The site on this target is a two-sided problem for a binder. One part is a low, greasy patch of cysteine, alanine and proline, which offers shape but little to hydrogen-bond with. Beside it runs a helix crowded with arginines, which calls for acids. Between them sit strand residues of both charges, so a misplaced charge can meet its own kind.

The target is UPF0125 protein FMZ60_06590, from Alcaligenaceae. The binder is a 94-residue minibinder. Every structure and every verdict here is computed, a forecast of interface quality that no experiment has tested.

Target sequence: MRPSQGLIAVLVCHAPTDAPPWQQHLEVAAGTTAGQALAASDFAVRFPGRDPWQDGVGIHGNMVGPAQLLKADDRIEIYRSLVFDPMESRRRRAAHRQRKNPDRKP
Starting binder sequence: SLKEEAKEYADFLIELFGDYKNSPELKKALKELEDIFDEFIKKLDDGEDEDDAIIDFLDKLDDFQLKGQKKGLGKPPKSNEIYSAIEYFKKKLQ

Backbone model:
């Protein structure tokens, strides 16, 4: 209702599987949406070609859409789906362990 | 050094996810992750064989991720980012 009440501080963070976790503090106008804040952030520069909405965006662990109005101190979380097959991963590490310590004694 | 990298990464993850103040489940997960990193760092600091320490660390991280996925399946990924964030570091070790 009052989009020009000054600036609010928000945090954007992203923890991809192929790069170090990233965060950015932003000051945005009151009434700014999550979509507008992400567009104003360095996300597109840091992660070119990546859609921040692909695997969802949340605020304090609750999924939101681009129209979500932000509040001061909101933590905007850009999620990354983790497709983790624990059996495949364990098999791979077991094979690695066997190569490091074969049946023959050193 | 690998020890210094692990320390820096663990500290960064704890700082990044420490603001999940209203999630007891996430606080517990973060503490478990911290303990896993601390154990790995201690093994390196104690001069244990680096490859053996890495394999043990990866085993524990996999168990940690499996627990987190079971808790997060079918729900918005409240804890998804903490579990995916360690994939980058795991890939460096493999």
């Amino acid at each position: 209702m009052r989009p020009s009440q000054g600036l609010i501080a928000v945090l954007v963070c992203h923890a991809p599987t192929d790069a170090p976790p990233w965060q950015q503090h932003l000051e945005v106008a009151a009434g700014t949406t999550a979509g507008q804040a992400l567009a104003a952030s360095d996300f597109a520069v840091r992660f070119p070609g990546r859609d921040p909405w692909q695997d969802g965006v949340g605020i304090h662990g609750n999924m939101v859409g681009p129209a979500q109005l932000l509040k001061a101190d909101d933590r905007i979380e850009i999620y990354r789906s983790l497709v983790f097959d624990p059996m495949e991963s364990r098999r791979r590490r077991a094979a690695h362990r066997q190569r490091k310590n074969p049946d023959r004694k050193p | 050094s690998l020890k210094e990298e692990a320390k820096e990464y663990a500290d960064f993850l704890i700082e990044l996810f420490g603001d999940y103040k209203n999630s007891p489940e996430l606080k517990k997960a973060l503490k478990e992750l911290e303990d896993i990193f601390d154990e790995f760092i201690k093994k390196l600091d104690d001069g244990e064989d680096e490859d053996d320490a890495i394999i043990d660390f990866l085993d524990k991280l996999d168990d940690f991720q499996l627990k987190g996925q079971k808790k997060g399946l079918g729900k918005p990924p409240k804890s998804n980012e903490i579990y995916s964030a360690i994939e980058y570091f795991k890939k460096k070790l493999q």

The greasy patch holds the target's C13, A15, P20 and P21; its basic helix holds R90, R92, R93 and R97; R75 and E77 lie on strands. The starting binder sends helix 1 to the patch, helix 3 to the arginines, and helix 4 across the loops between. It is the first running best, and each variant below is built on the running best of its moment.

Start with L16Y, D62N and Y88R together. In the binder, L16 packs on the target's C13 and P21, D62 forms a salt bridge with R93, and Y88 lies against D18, A19 and P20. Choose one label for this variant: beneficial, detrimental, or neutral.

Result: Detrimental, and predicted to be far worse. The model finds no trustworthy placement, so there are no new contacts to read. One likely factor is that Y88R trades an aromatic ring for a charge beside a proline. The starting design stays the running best.

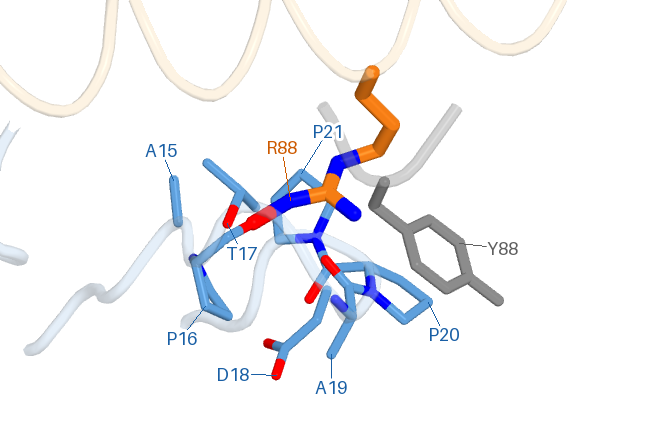
Y88R on the binder, old side chain gray and new one orange, near the target's D18, A19 and P20 in blue. Here and below, any dashes link polar atoms that lie close in one sampled model; a bond that most other predictions lack is treated as absent in the text.

Next come N80R, E81I, E87P and Y88E, all on helix 4. N80 only grazes the target, E81 packs on Y79 but sits near the like-charged E77, E87 packs on T17 and L82, and Y88 holds its usual spot. Does this variant leave the predicted affinity intact?

Result: No, predicted affinity drops. Again the placement can't be trusted. Proline is a poor fit inside a helix, so E87P may disturb the whole segment. The running best is unchanged.

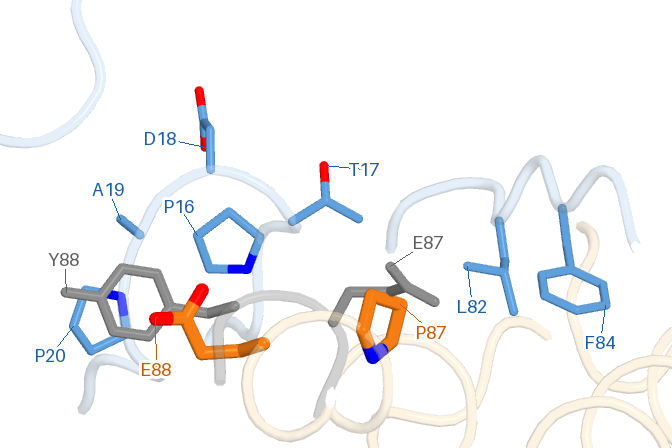
Y88E and E87P on the binder, near the target's T17, A19, P20 and L82.

Now D59E, K78V and A85L. D59 makes salt bridges with the target's R93 and R97, K78 packs on G61, and A85 lightly brushes A15, P16 and P21. Would this trio tend to improve or spoil binding?

Result: It is predicted to spoil it, by a large margin. D59E keeps its negative charge, so lost charge can't be the explanation there. With no reliable pose, the contacts leave the cause open. The running best stands.

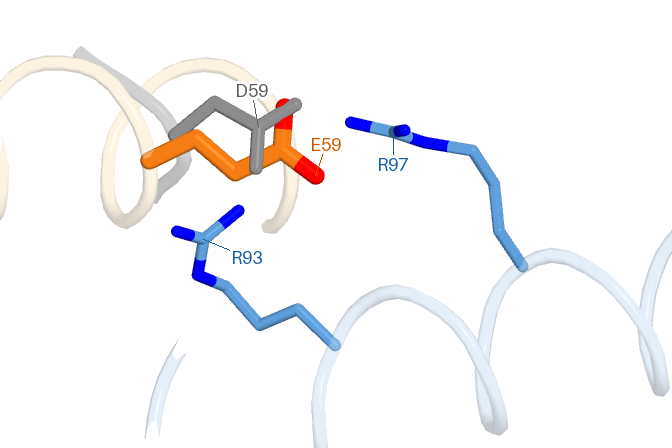
D59E on the binder, laid onto the earlier design's pose, near the target's R93 and R97.

Take I55F, Q65I, Y88E and K91L. I55 packs on the target's H96 and R97, Q65 on F84, and Y88 on D18, A19 and P20, while K91 just reaches T17. Does this variant hold on to the target more tightly?

Result: Seemingly not; its predicted grip loosens greatly. No dependable pose emerges. Y88E again replaces a ring with a charge, which may contribute, but four changes came together. The running best carries on.

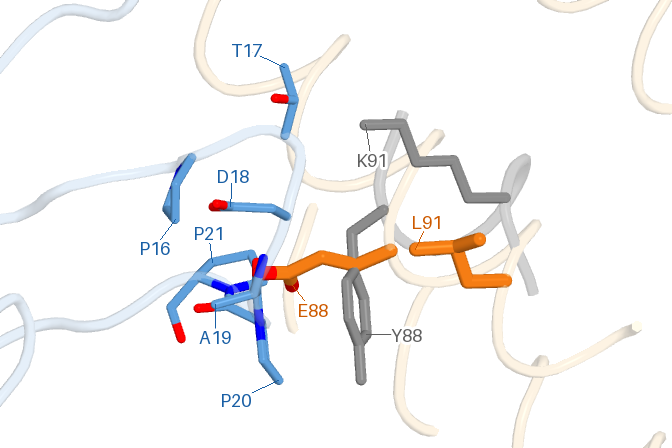
Y88E and K91L on the binder, laid onto the earlier design's pose, near the target's T17, D18, A19 and P20.

Helix 1 gets L13M, L16V and F17L, swaps among greasy residues. L13 grazes the target's P21, L16 packs on C13 and P21 while its backbone hydrogen-bonds to R75, and F17 skims A15 and R75. Beneficial, detrimental, or neutral?

Result: Neutral; the prediction is about the same. V16 keeps the backbone hydrogen bond to R75 but loses the packing, as a smaller side chain might. M13 has no steady contact, and L17 only skims R75. With no gain, the variant is not carried forward.

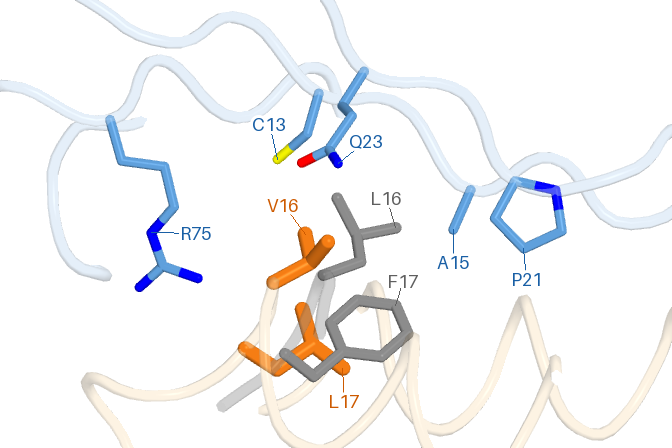
L16V and F17L on the binder, near the target's C13, A15, P21 and R75.

What about Q69I, P77W and Y88N? Q69 packs on the target's F84, P77 on M63 and Y79, and Y88 on D18, A19 and P20. Is the predicted affinity still intact afterwards?

Result: No, it is expected to drop. The pose is unreliable, so the blame can't be divided. Y88N does give up the aromatic ring, a plausible part of the loss. The running best remains.

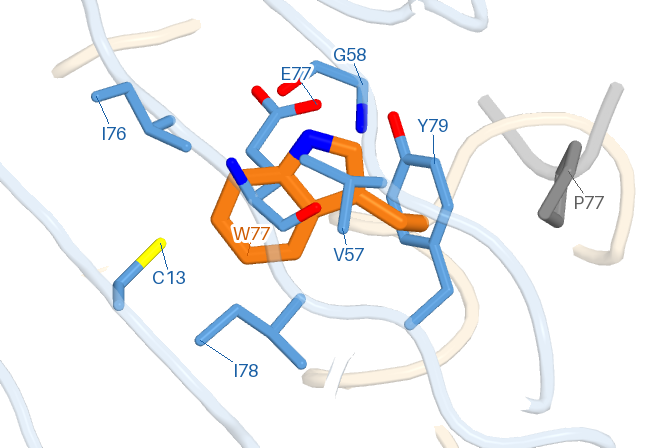
P77W on the binder, laid onto the earlier design's pose, near the target's E77 and Y79.

Y88W keeps an aromatic ring, and arrives with D59N, L66A and N80E. D59 bridges to the target's R93 and R97, L66 packs on P86, N80 makes faint contacts around R80, and Y88 covers D18, A19 and P20. Does this combination tend to improve or spoil binding?

Result: It is predicted to spoil it. The model gives no firm placement. D59N removes a negative charge facing two arginines, a likely cost, but the variant can't say how Y88W would do alone. The running best holds.

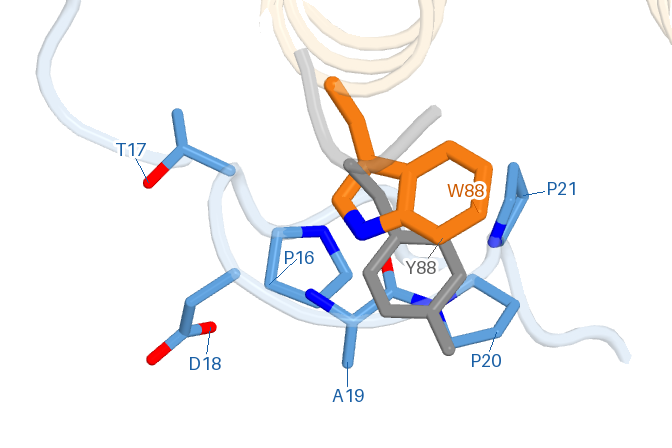
Y88W on the binder, near the target's D18, A19, P20 and P21.

Consider F12E, D62E, L66K and K78L. F12 packs on the target's P21, D62 pairs with R93 and hydrogen-bonds to S89, L66 packs on P86, and K78 on G61. Does the variant grip more tightly?

Result: Seemingly not; the predicted grip loosens. There is no credible pose to inspect. F12E puts a charge where a greasy ring met a proline, which probably hurts. The running best is kept.

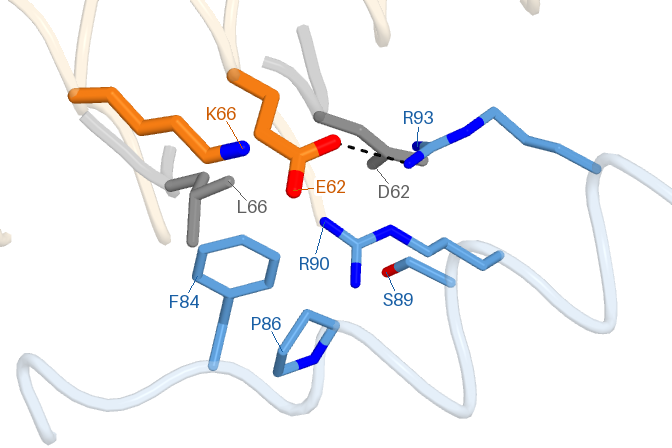
D62E and L66K on the binder, near the target's F84, P86, R90 and R93.

Then E8A, K78R and K90E. E8 has no steady contact, K78 packs on the target's G61, and K90 hovers near F84 and S89, with basic residues close by. Beneficial, detrimental, or neutral?

Result: Beneficial, with a large predicted gain. E90 now forms a salt bridge with the target's R92 and a hydrogen bond to S89; R78 packs on G61 and Y79, despite lying near the like-charged R75; A8 barely reaches P21. The pose shifts too, and F12 gains C13 and A15. Swapping a positive charge for a negative one beside R92 is a likely help, though not isolated. This variant becomes the running best.

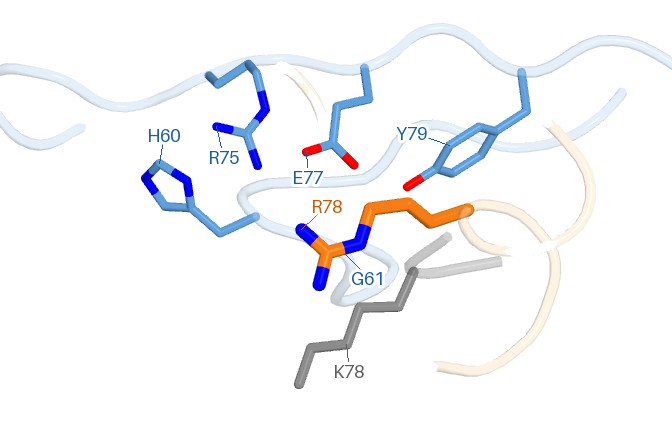
K78R on the binder, near the target's G61, R75 and Y79.

From that new base, try L16E, R78Y and E87F. L16 packs on the target's E77 and its backbone hydrogen-bonds to R75, R78 packs on G61 and Y79, and E87 now makes a salt bridge with R80. Is predicted affinity intact?

Result: No, it drops sharply in the prediction. F87 packs on T17, L82 and F84, but E16 hardly meets R75 and Y78 touches nothing steadily. P77 also loses M63 and Y79. The lost contacts around R78 may outweigh the new packing. The running best stays put.

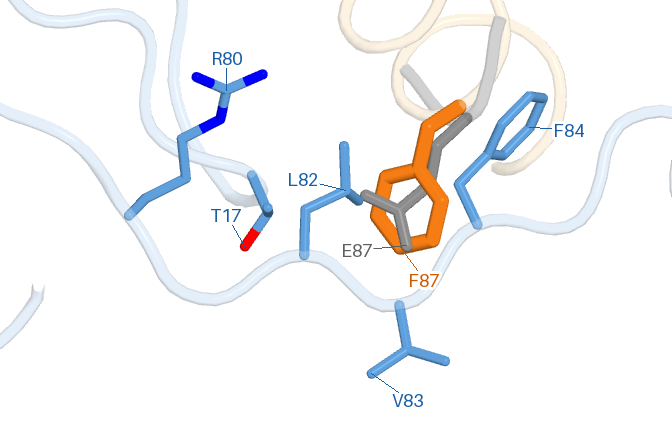
E87F on the binder, near the target's T17, R80, L82 and F84.

Next, F17V, F64Y, L66D and P77G. F17 skims the target's R75, F64 has no steady contact, L66 grazes R90, and P77 packs on M63 and Y79. Would these changes improve or spoil binding?

Result: They are predicted to spoil it badly. D66 gains a salt bridge with R90, yet G77 keeps only a backbone hydrogen bond to Y79, and the pose shifts. Glycine has no side chain to pack, so P77G probably costs something. The running best survives.

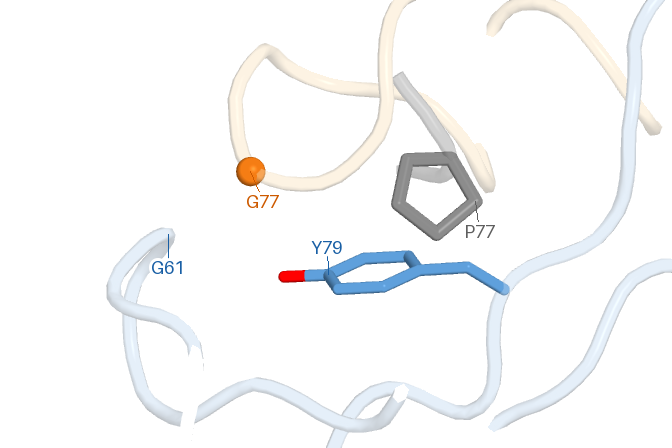
P77G on the binder, with the old binder laid onto the new pose, near the target's G61 and Y79.

P77I, R78S, E81F and E87F bring more grease to helix 4. P77 packs on the target's M63 and Y79, R78 on G61 and Y79, E81 brushes A15 and Y79, and E87 bridges to R80. Does the variant hold on more tightly?

Result: Seemingly not; its predicted grip loosens. F81 packs on C13, H14, A15 and E77, and F87 on T17, L82 and F84. But I77 touches nothing steadily, S78 makes only faint contacts, and D19 loses its salt bridge with R75. That lost charge pairing is one likely cost. The running best is unchanged.

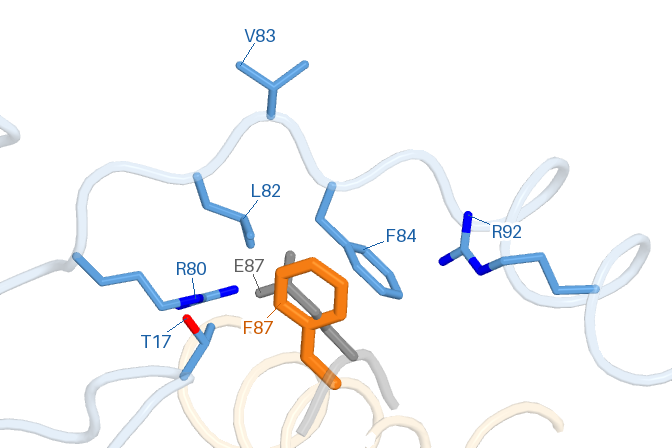
E87F on the binder, near the target's T17, R80, L82 and F84.

Now F12Y, L58A, D62S and S84E. F12 packs on the target's C13, H14, A15 and P21, L58 on R93, D62 bridges to R90 and R93, and S84 hydrogen-bonds to R80. Which label fits: beneficial, detrimental, or neutral?

Result: Beneficial, a plain predicted gain. Y12 keeps C13, A15 and P21, A58 still packs on R93, S62 hydrogen-bonds to R90, and E84 packs on R80 and L82. Elsewhere, D52 trades K100 for a salt bridge with R97. The contacts don't single out a cause. This is the new running best.

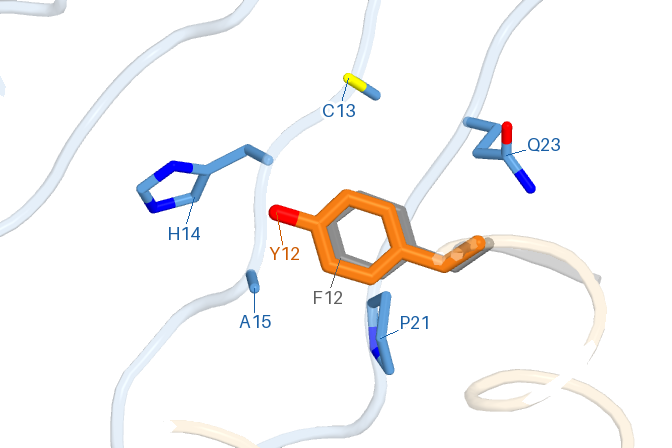
F12Y on the binder, near the target's C13, A15 and P21.

Y12W comes with D19G, D49E and E84R. Y12 packs on the target's C13, A15 and P21, D19 bridges to R75 and hydrogen-bonds to H60, D49 bridges to K100, and E84 packs on R80 and L82. Does predicted affinity survive?

Result: No, it falls a long way in the model. W12 and E49 keep their partners, but G19 touches nothing steadily and R84 sits near the like-charged R80. Losing the acid that faced R75 is a likely cost. The running best stays.

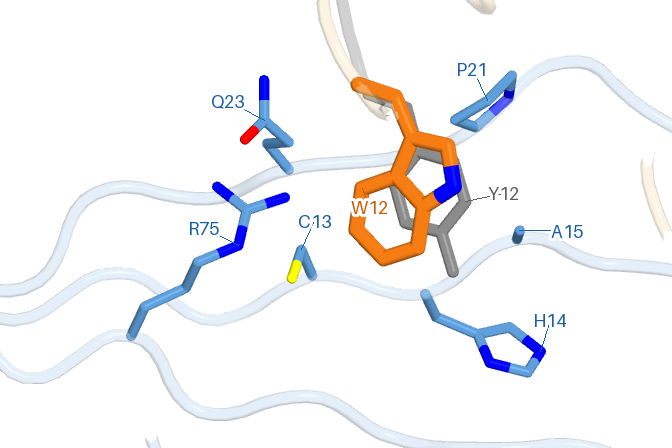
Y12W on the binder, near the target's C13, A15, P21 and R75.

Four acids change in D19E, D49N, D52E and E90P. D19 meets the target's H60 and R75, D49 bridges to K100, D52 to R97 and R104, and E90 to R92 and R93. Does this set tend to improve or spoil binding?

Result: It is predicted to spoil it severely. The pose can't be trusted. E90P removes a charge facing two arginines, a probable loss, while D19E keeps its charge and can't be judged separately. The running best is retained.

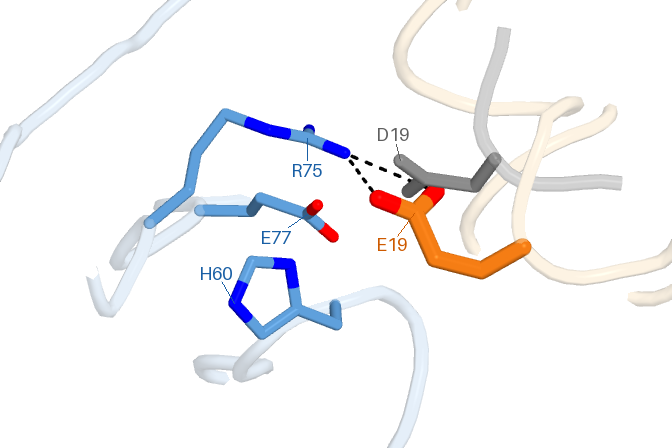
D19E on the binder, near the target's H60, R75 and E77.

Try D19T, S79I, N80W and E90D. D19 and E90 hold the contacts just described, S79 has none that are steady, and N80 packs on the target's L82. Does the variant grip more tightly?

Result: Seemingly not; the predicted grip is far looser. T19 still packs on H60 but loses the salt bridge with R75, W80 packs on L82 as before, and D90 keeps R93 but not R92. An uncharged residue facing R75 is a likely weakness. The running best holds.

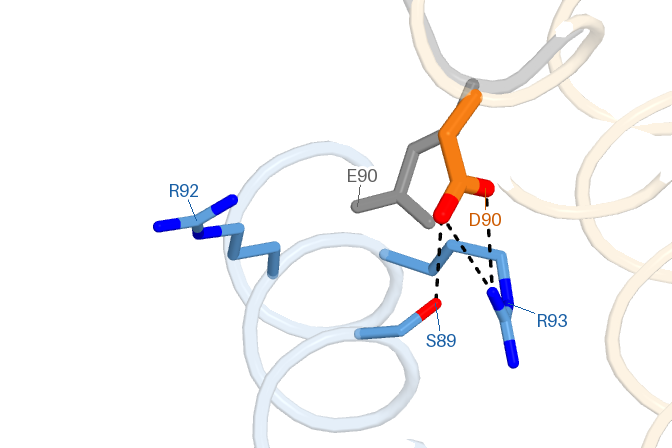
E90D on the binder, near the target's S89, R92 and R93.

Finally for this stretch of sequence, E15D, Q69E, E84A and E87G. E15 offers the target's R75 a backbone hydrogen bond, Q69 has no steady contact, E84 packs on R80 and L82, and E87 bridges to R80. Beneficial, detrimental, or neutral?

Result: Beneficial, again a plain predicted gain. D15 packs on R75 and forms a salt bridge with it, E69 still has no steady contact, and A84 and G87 touch only lightly. D59 regains a salt bridge with R97. The new acid-to-arginine pairing at D15 probably helps, though the other changes share the result. The variant becomes the running best.

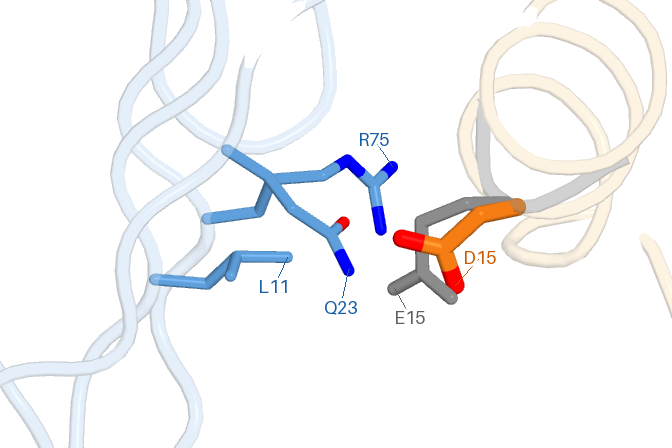
E15D on the binder, near the target's Q23 and R75.

That variant is the overall best, and its prediction is far better than the starting design's.

Final binder sequence: SLKEEAKAYADYLIDLFGDYKNSPELKKALKELEDIFDEFIKKLDDGEDEDDAIIDFADKLSDFQLKGEKKGLGKPPRSNEIYAAIGYFEKKLQ

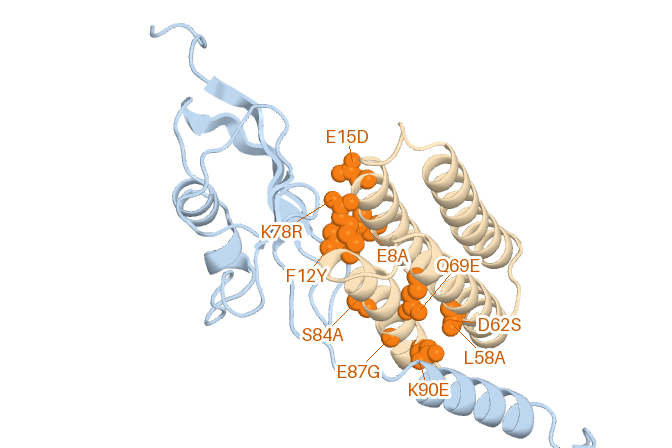
The whole final complex, target pale blue and binder pale orange, with side chains that differ from the start shown as orange spheres.

What does this target want from a binder? On helix 1, the predictions favor an aromatic residue at position 12, where F and Y both pack on the target's C13, A15 and P21; E and W appear only in losing variants. Position 16 seems to want a modest greasy residue: V is neutral, while Y and E sit in variants that fall far. An acid at 15 can pair with R75, and D19 looks worth keeping, since G, E and T all come with large losses.

On helix 3, the predictions favor acids facing the basic helix: D59 towards R93 and R97, D63 towards R90, and D51 and D52 towards H96 and K100. Not every acid is essential, as S62 is part of a winning variant.

On helix 4, Y88 is best left alone: R, E, N and W all appear in losing variants, though never by themselves. P77 looks similar, with W, G and I all losing in company. R78 suits the area around G61, and E90 suits S89 and R93. Small residues at 84 and 87 are compatible with the best prediction, while F87 loses twice despite packing well.

The things to avoid are lost acids opposite arginines, charges on the greasy patch, and prolines within helix 4. Extra greasy contact alone is no guarantee. Since the changes came in groups, these are leanings to test one at a time, not rules.